User: This starting design is a nanobody against a DNA methyltransferase from a Chloroflexota bacterium. How does it sit?

Target: MVVRRRTRTGTAAASRGSAPEILGCIRTIPRGCVMSYGDIAACAGAASPRQVGSLLAGTDHAVPWHRVVHADGSLAAPDHERQRQMLMAEGVRFRGSRVDMASCRHRPSSDG

Starting binder: EVQLVESGGGLVQAGGSLRLSCVASGITVSTAPLAWYRQPPGNERDWVATIYRKSLFYADSVKGRFTVSRDNAKNTLYLQMNSLEPEDTATYYCWDVLRDIWGQGTLVTVSS

Structure prediction before any mutation:
């Protein structure tokens, strides 16, 4: 029983690639910005963009999931039109059916 | 209990500099996803900057002028603000992203 507890070590919370780390990264995306699944994986230390997608599919949507798109700007949510409308309301620009990633991609600064 | 206390705000002339501090208790600043937001008078809170793991993110309006850093020994997050403009006038808040906890804010007024 104890082996299956998610809190099995009080010091293991927020480890790299964990659900809290991935969800935390998504919560940081500001209004009007997007990140790709790969961007989030890199930020949170997830094993792959697929891990991010799987987590979002299972979440209660307490995070701004609509701000997560594919790297080419295509929409990922099952209801693409709803996701598109939410993004447009935040000022995100589109080129056809794809997000204009160059104008709104949330990226870390290269300044040191 | 998590608490965030901002300080360092004040009145400064355009072109001047200020450094804001956010002293944290109940969390470890070195590992927590933290952000700076600001609320101009009569307006909504706007994102300014985020520190998450090894990554630093800045709003376009502050890139090159503002720098986020932290002092792990003092458990403090900093916002160094240079080349201040009247449009930077706002109450500045630090935000614990995961716990959705805000500080009480510190007022920065930039006179022209």

Expert: Every structure and binding outcome here is computed, not measured. The binder docks mainly through its CDR2 loop. Its Tyr52 and Arg53 meet the target helices bearing Glu21 and Cys43, while its residues 56 to 58 follow the target loop from His106 to Ser109. Framework Trp47 rests on target Pro30 and His106. This design is the first incumbent, the best so far, on which swaps are made.

User: Binder Arg53 forms a salt bridge with target Glu21, hydrogen-bonds to the Cys43 backbone and touches Arg16 and Ala44; binder Lys54 has no steady partner. Does Arg53 to Phe with Lys54 to Gln outperform the incumbent?

Expert: No, it is predicted to underperform badly, with no reliable pose. Phenylalanine cannot make arginine's polar bonds, which may contribute.

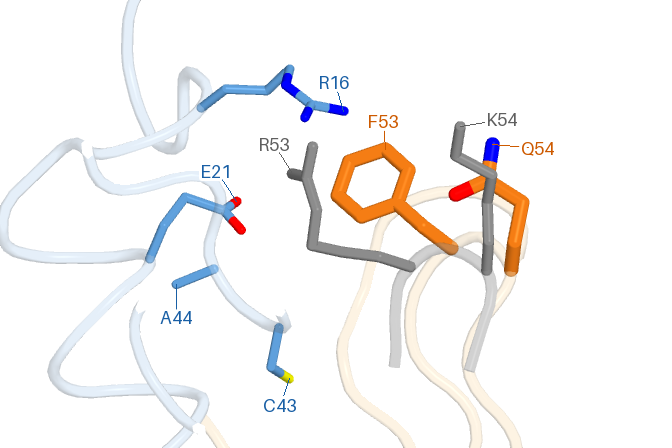
Arg53 to Phe and Lys54 to Gln on the earlier pose, with old side chains gray, new ones orange, and target Arg16, Glu21, Cys43 and Ala44 blue. The close-ups each come from a single predicted structure, whose polar contacts are dashed; the text goes by what most predictions agree on, which may be fewer bonds.

User: Binder Tyr52 hydrogen-bonds to target Glu21 and lies against Gly24, Cys25 and Cys43; binder Leu56 pairs backbones with target Ser109. Does Tyr52 to His with Leu56 to Gly make a better binder?

Expert: No, a far poorer one in prediction, without a settled placement. Histidine has less reach, and glycine may loosen the paired backbone.

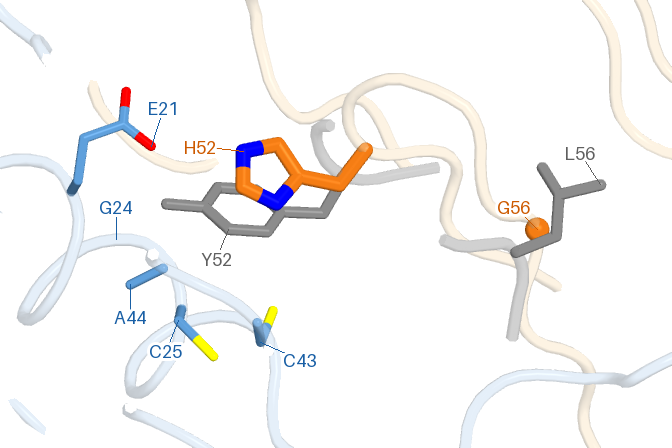
Tyr52 to His and Leu56 to Gly on the earlier pose, near target Glu21, Cys25 and Cys43.

User: Binder Thr50 touches target Thr28. Would Thr50 to Ala with Tyr52 to Phe mature affinity?

Expert: No, predicted affinity erodes sharply, and the docking is uncertain. Each swap removes a hydroxyl, but their effects cannot be separated.

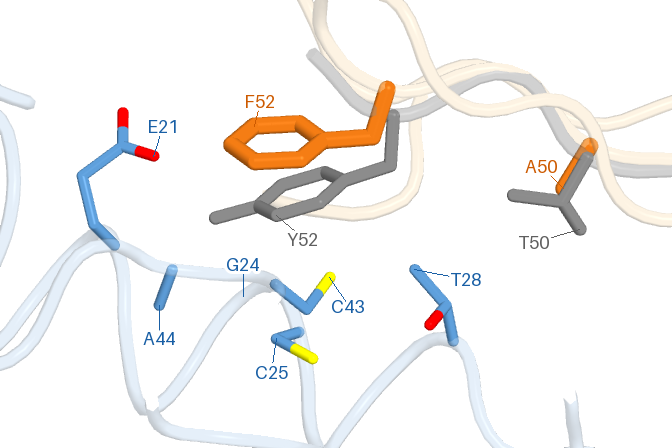
Thr50 to Ala and Tyr52 to Phe on the earlier pose, near target Glu21, Thr28 and Cys43.

User: Binder Phe57 lies against target Cys43, His106, Arg107 and Pro108, and binder Val97 against target Arg27 and Thr28. Is Phe57 to Tyr with Val97 to Asp an improvement?

Expert: No, a large predicted regression, with no dependable pose. Burying polar groups at these hydrophobic positions may be costly.

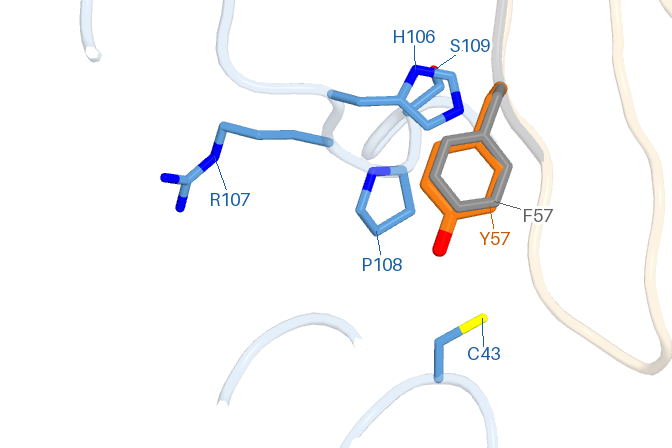
Phe57 to Tyr on the earlier pose, near target Cys43, His106 and Pro108.

User: Binder Pro33, in CDR1, only grazes target Thr28. Would Pro33 to Phe disrupt binding?

Expert: Yes, modelled binding is severely disrupted, and no clear placement emerges. The ring may not fit among its present neighbours.

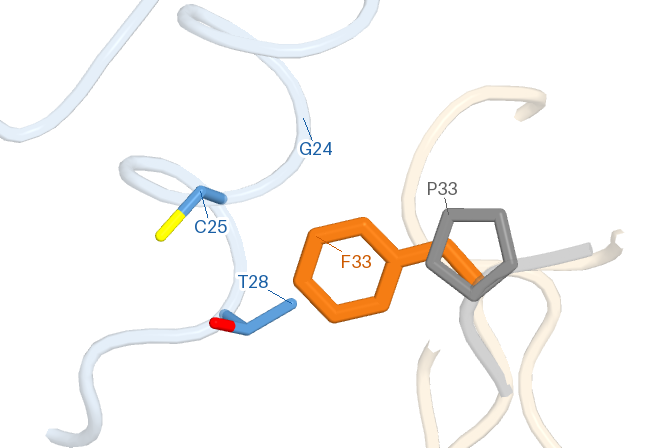
Pro33 to Phe on the earlier pose, near target Gly24, Cys25 and Thr28.

User: Does Leu56 to Lys, at the backbone pairing with target Ser109, outperform the incumbent?

Expert: Yes, it is predicted to outperform, and becomes the incumbent. Lys56 keeps the same backbone hydrogen bond, so the contacts do not explain the gain.

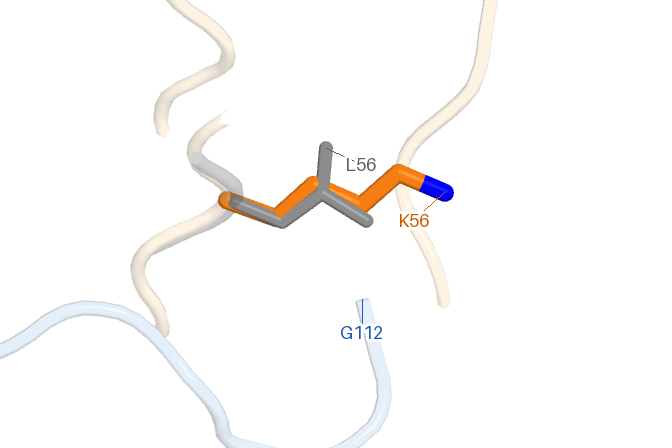
Leu56 to Lys, with target Gly112.

User: Binder Phe57 now rests on target His106, Arg107 and Pro108. Does Phe57 to Trp give a better binder?

Expert: No, a much poorer one is predicted, with no trustworthy pose. The larger ring may be hard to seat in this version of the loop.

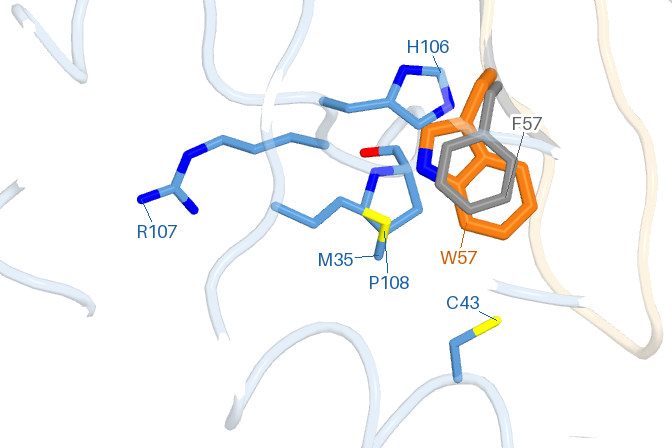
Phe57 to Trp, with target Met35, Cys43, His106 and Pro108.

User: Binder Thr50 meets target Thr28, while binder Arg99 has no lasting contact. Would Thr50 to Tyr with Arg99 to Ser mature affinity?

Expert: No, computed affinity falls steeply, and the placement is unresolved. Tyrosine may crowd the helix, though the other swap could also matter.

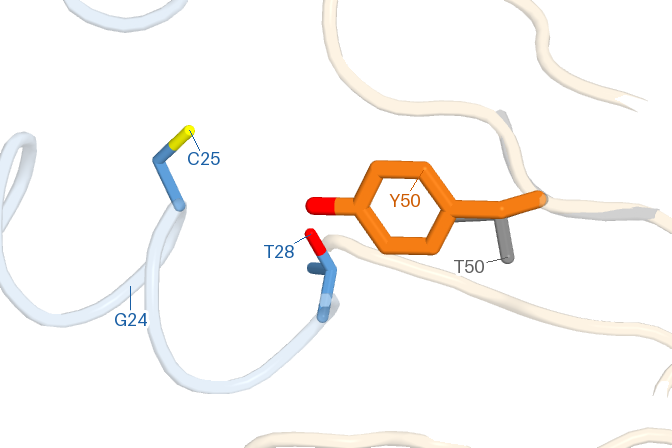
Thr50 to Tyr on the earlier pose, near target Gly24, Cys25 and Thr28.

User: Binder Pro33 and Ser55 just brush target Thr28 and Pro108, respectively. Does Pro33 to Leu with Ser55 to Met improve binding?

Expert: No, it is a predicted regression. The binder shifts, putting Leu33 on target Met86 and Ala89, and its Met55 on Ala89 too. These contacts apparently do not repay the lost salt bridge to target Glu21 and packing on Arg27 and Thr28.

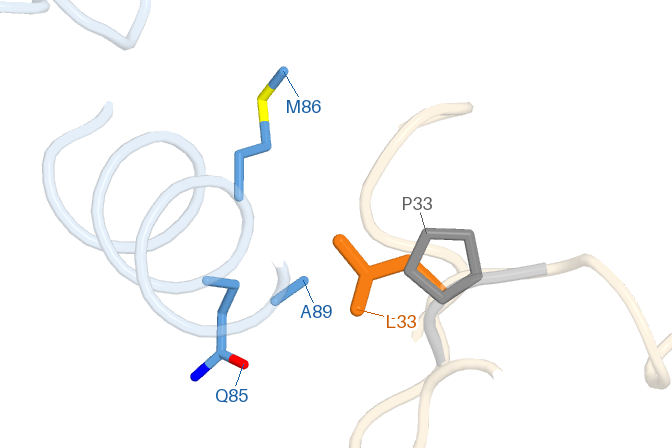
Pro33 to Leu, with the old binder laid onto the new pose, near target Gln85, Met86 and Ala89.

User: Binder Phe57 sits on the target's His106 loop, and binder Leu98 skims target Gly24 and Arg27. Would Phe57 to Val with Leu98 to Arg disrupt binding?

Expert: Yes, heavily in the prediction, leaving no convincing pose. Valine covers less surface, and the new arginine may repel target Arg27.

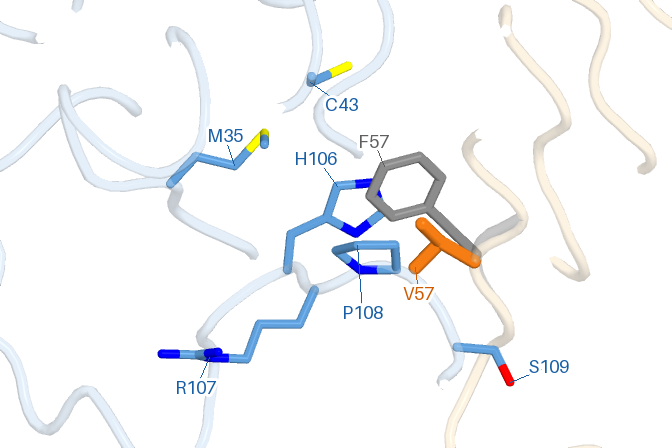
Phe57 to Val on the earlier pose, near target His106, Arg107 and Pro108.

User: Binder Tyr52 bonds to target Glu21 and touches Cys25 and Cys43; binder Tyr58 leans on target Ser109. Does Tyr52 to Thr with Tyr58 to Arg outperform the incumbent?

Expert: No, it is expected to underperform greatly, and finds no definite seat. Removing both rings plausibly costs packing.

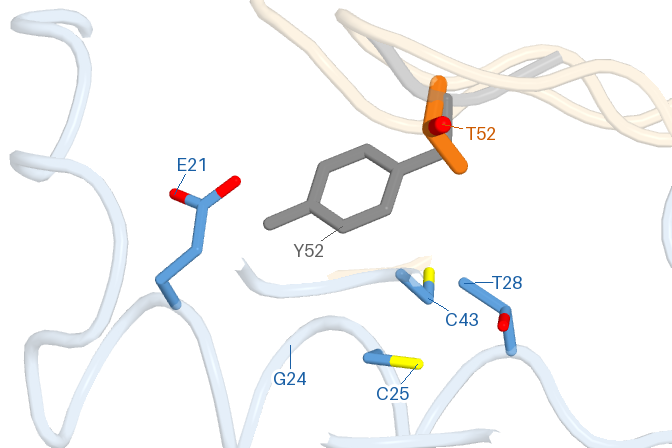
Tyr52 to Thr on the earlier pose, near target Glu21, Cys25 and Cys43.

User: Binder Gly26 has no regular contact, unlike Phe57 on the target loop. Does Gly26 to Val with Phe57 to Tyr make a better binder?

Expert: No, a far poorer one by prediction, with uncertain docking. Tyr57 again accompanies a loss, casting suspicion on its hydroxyl, but neither variant isolates it.

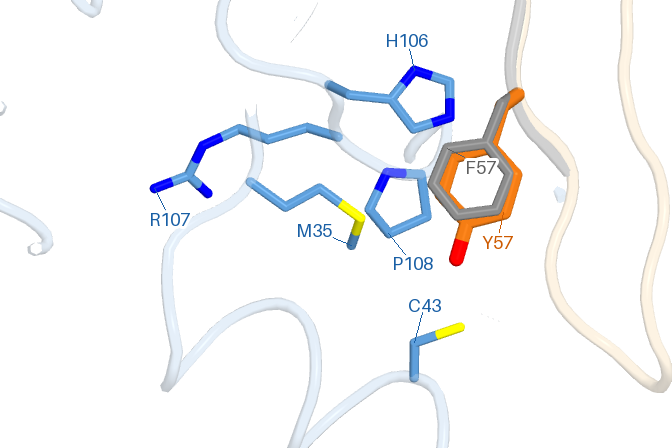
Phe57 to Tyr on the earlier pose, near target Met35, Cys43 and His106.

User: Would Tyr52 to Ile alone, at the contact with target Glu21, Cys25 and Cys43, mature affinity?

Expert: No, predicted affinity erodes greatly. Ile52 still touches both cysteines but cannot hydrogen-bond to Glu21. The pose shifts: binder Phe57 gains target Cys43, and binder Arg53 gains target Ala44 and Gly45 but loses its salt bridge. Releasing Glu21 with too little in return is a likely cause.

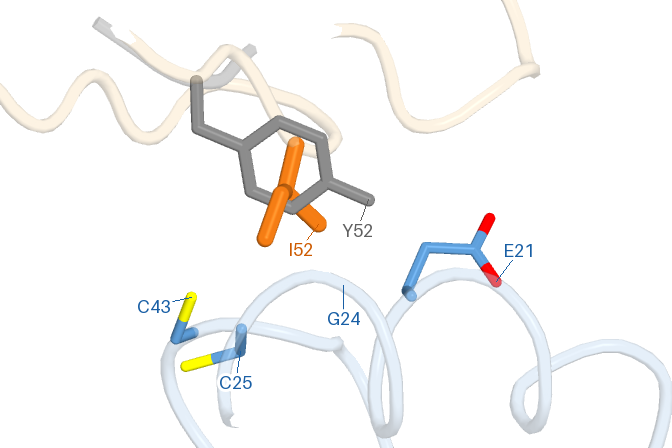
Tyr52 to Ile, with target Glu21, Gly24, Cys25 and Cys43.

User: Binder Ser55 scarcely reaches target Pro108, while binder Phe57 covers target His106 to Pro108. Is Ser55 to Phe with Phe57 to Trp an improvement?

Expert: Yes, a predicted improvement, and both swaps join Lys56 in the incumbent. Phe55 presses on target Cys43 and Pro108, binder Trp57 adds Cys43 to the loop contacts, and binder Leu98 gains target Gly24. Since Trp57 alone fares badly, Phe55 makes the difference here, perhaps by completing a hydrophobic patch that seats the larger ring.

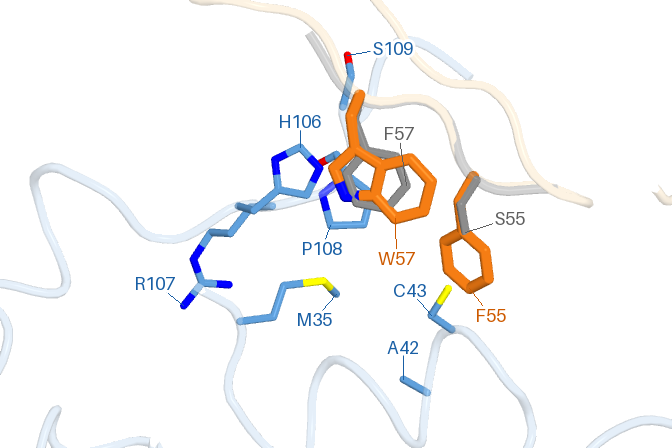
Ser55 to Phe and Phe57 to Trp, with target Ala42, Cys43, His106 and Pro108.

User: Binder Pro33 still grazes target Thr28, and binder Tyr52 bonds to target Glu21 and touches Cys43. Would Pro33 to Phe with Tyr52 to Ile disrupt binding?

Expert: No, it enhances predicted binding and becomes the incumbent. In a shifted pose, Phe33 covers target Glu21 and Cys25, while binder Ile52 keeps target Cys43. Binder Trp57 gains a hydrogen bond to the target's His106 backbone, and binder Val97 reaches target Gly24. Binder Arg53 gains target Gly45, losing the Glu21 salt bridge but escaping like-charged Arg16.

Each swap alone does poorly in an earlier design. Isoleucine may make room for the new ring, though Phe55 and Trp57 could also enable the pair.

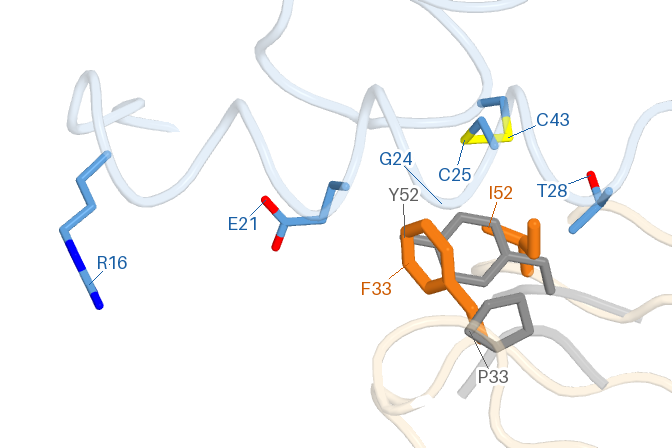
Pro33 to Phe and Tyr52 to Ile, with target Arg16, Glu21, Cys25 and Cys43.

User: Binder Phe33 covers target Glu21 and Cys25, and binder Trp57 spans target Cys43 and the His106 loop. Does Phe33 to Met with Trp57 to Asp outperform the incumbent?

Expert: No, it is predicted to fall far short, with no credible pose. Both rings go, and aspartate probably suits the largely nonpolar patch poorly.

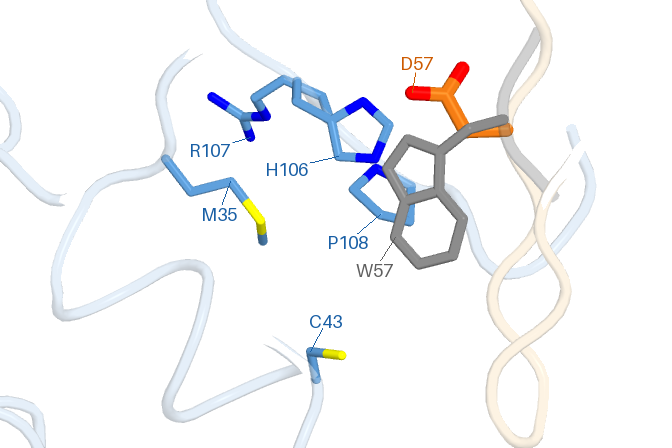
Trp57 to Asp, with target Met35, Cys43, His106 and Pro108.

User: Binder Trp57 holds that same patch, and binder Leu98 now touches target Glu21. Does Trp57 to Ala with Leu98 to Arg give a better binder?

Expert: No, a much poorer one in the model, without a clear docking. Any attraction between arginine and Glu21 seems unable to replace the ring's packing, though either swap could hurt.

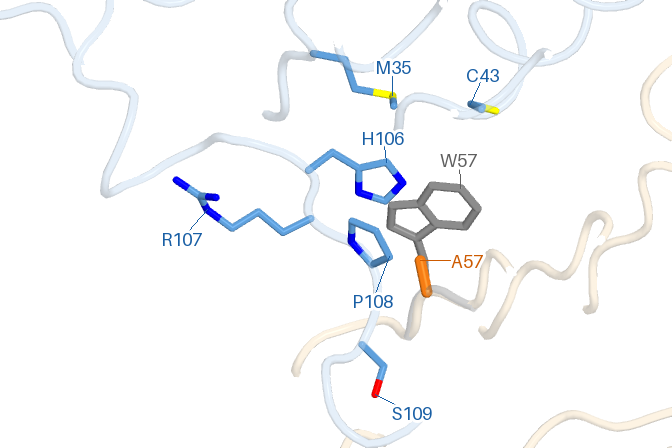
Trp57 to Ala on the earlier pose, near target Cys43, His106 and Pro108.

User: Which design is best overall, and what does this target want?

Expert: The incumbent with Phe33, Ile52, Phe55, Lys56 and Trp57 is predicted to bind far better than the start, with a confidently modelled interface.

Final binder: EVQLVESGGGLVQAGGSLRLSCVASGITVSTAFLAWYRQPPGNERDWVATIIRKFKWYADSVKGRFTVSRDNAKNTLYLQMNSLEPEDTATYYCWDVLRDIWGQGTLVTVSS

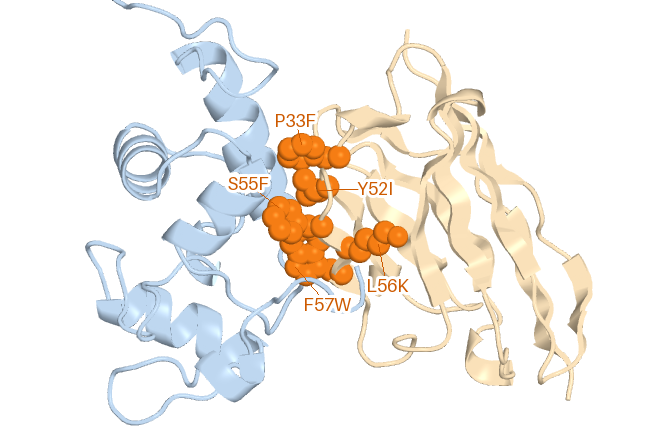
The final complex, target pale blue and binder pale orange, with side chains that differ from the start as orange spheres.

The predictions favor paired aromatics at binder positions 55 and 57, bridging target Cys43 and the loop from His106 to Pro108. Alongside them, they favor an aromatic at 33 over target Glu21 and Cys25, coupled with hydrophobic isoleucine at 52. Binder position 56 pairs with target Ser109 through its backbone, with lysine preferred to leucine.

Unchanged binder residues complete the interface: Trp47 on target Pro30 and His106, compact Thr50 and Val97 on target Thr28, Arg53 on target Ala44 and Gly45, Tyr58 on target Ser109, Leu98 on target Glu21, and Asp100 in a salt bridge with target Arg27.

The predictions disfavor variants with small or charged residues at 57, although these always come with another swap, and giving up the bonds to target Glu21 without new packing there. Above all, they favor judging neighbours together, since a side chain that fails alone can belong to a better combination.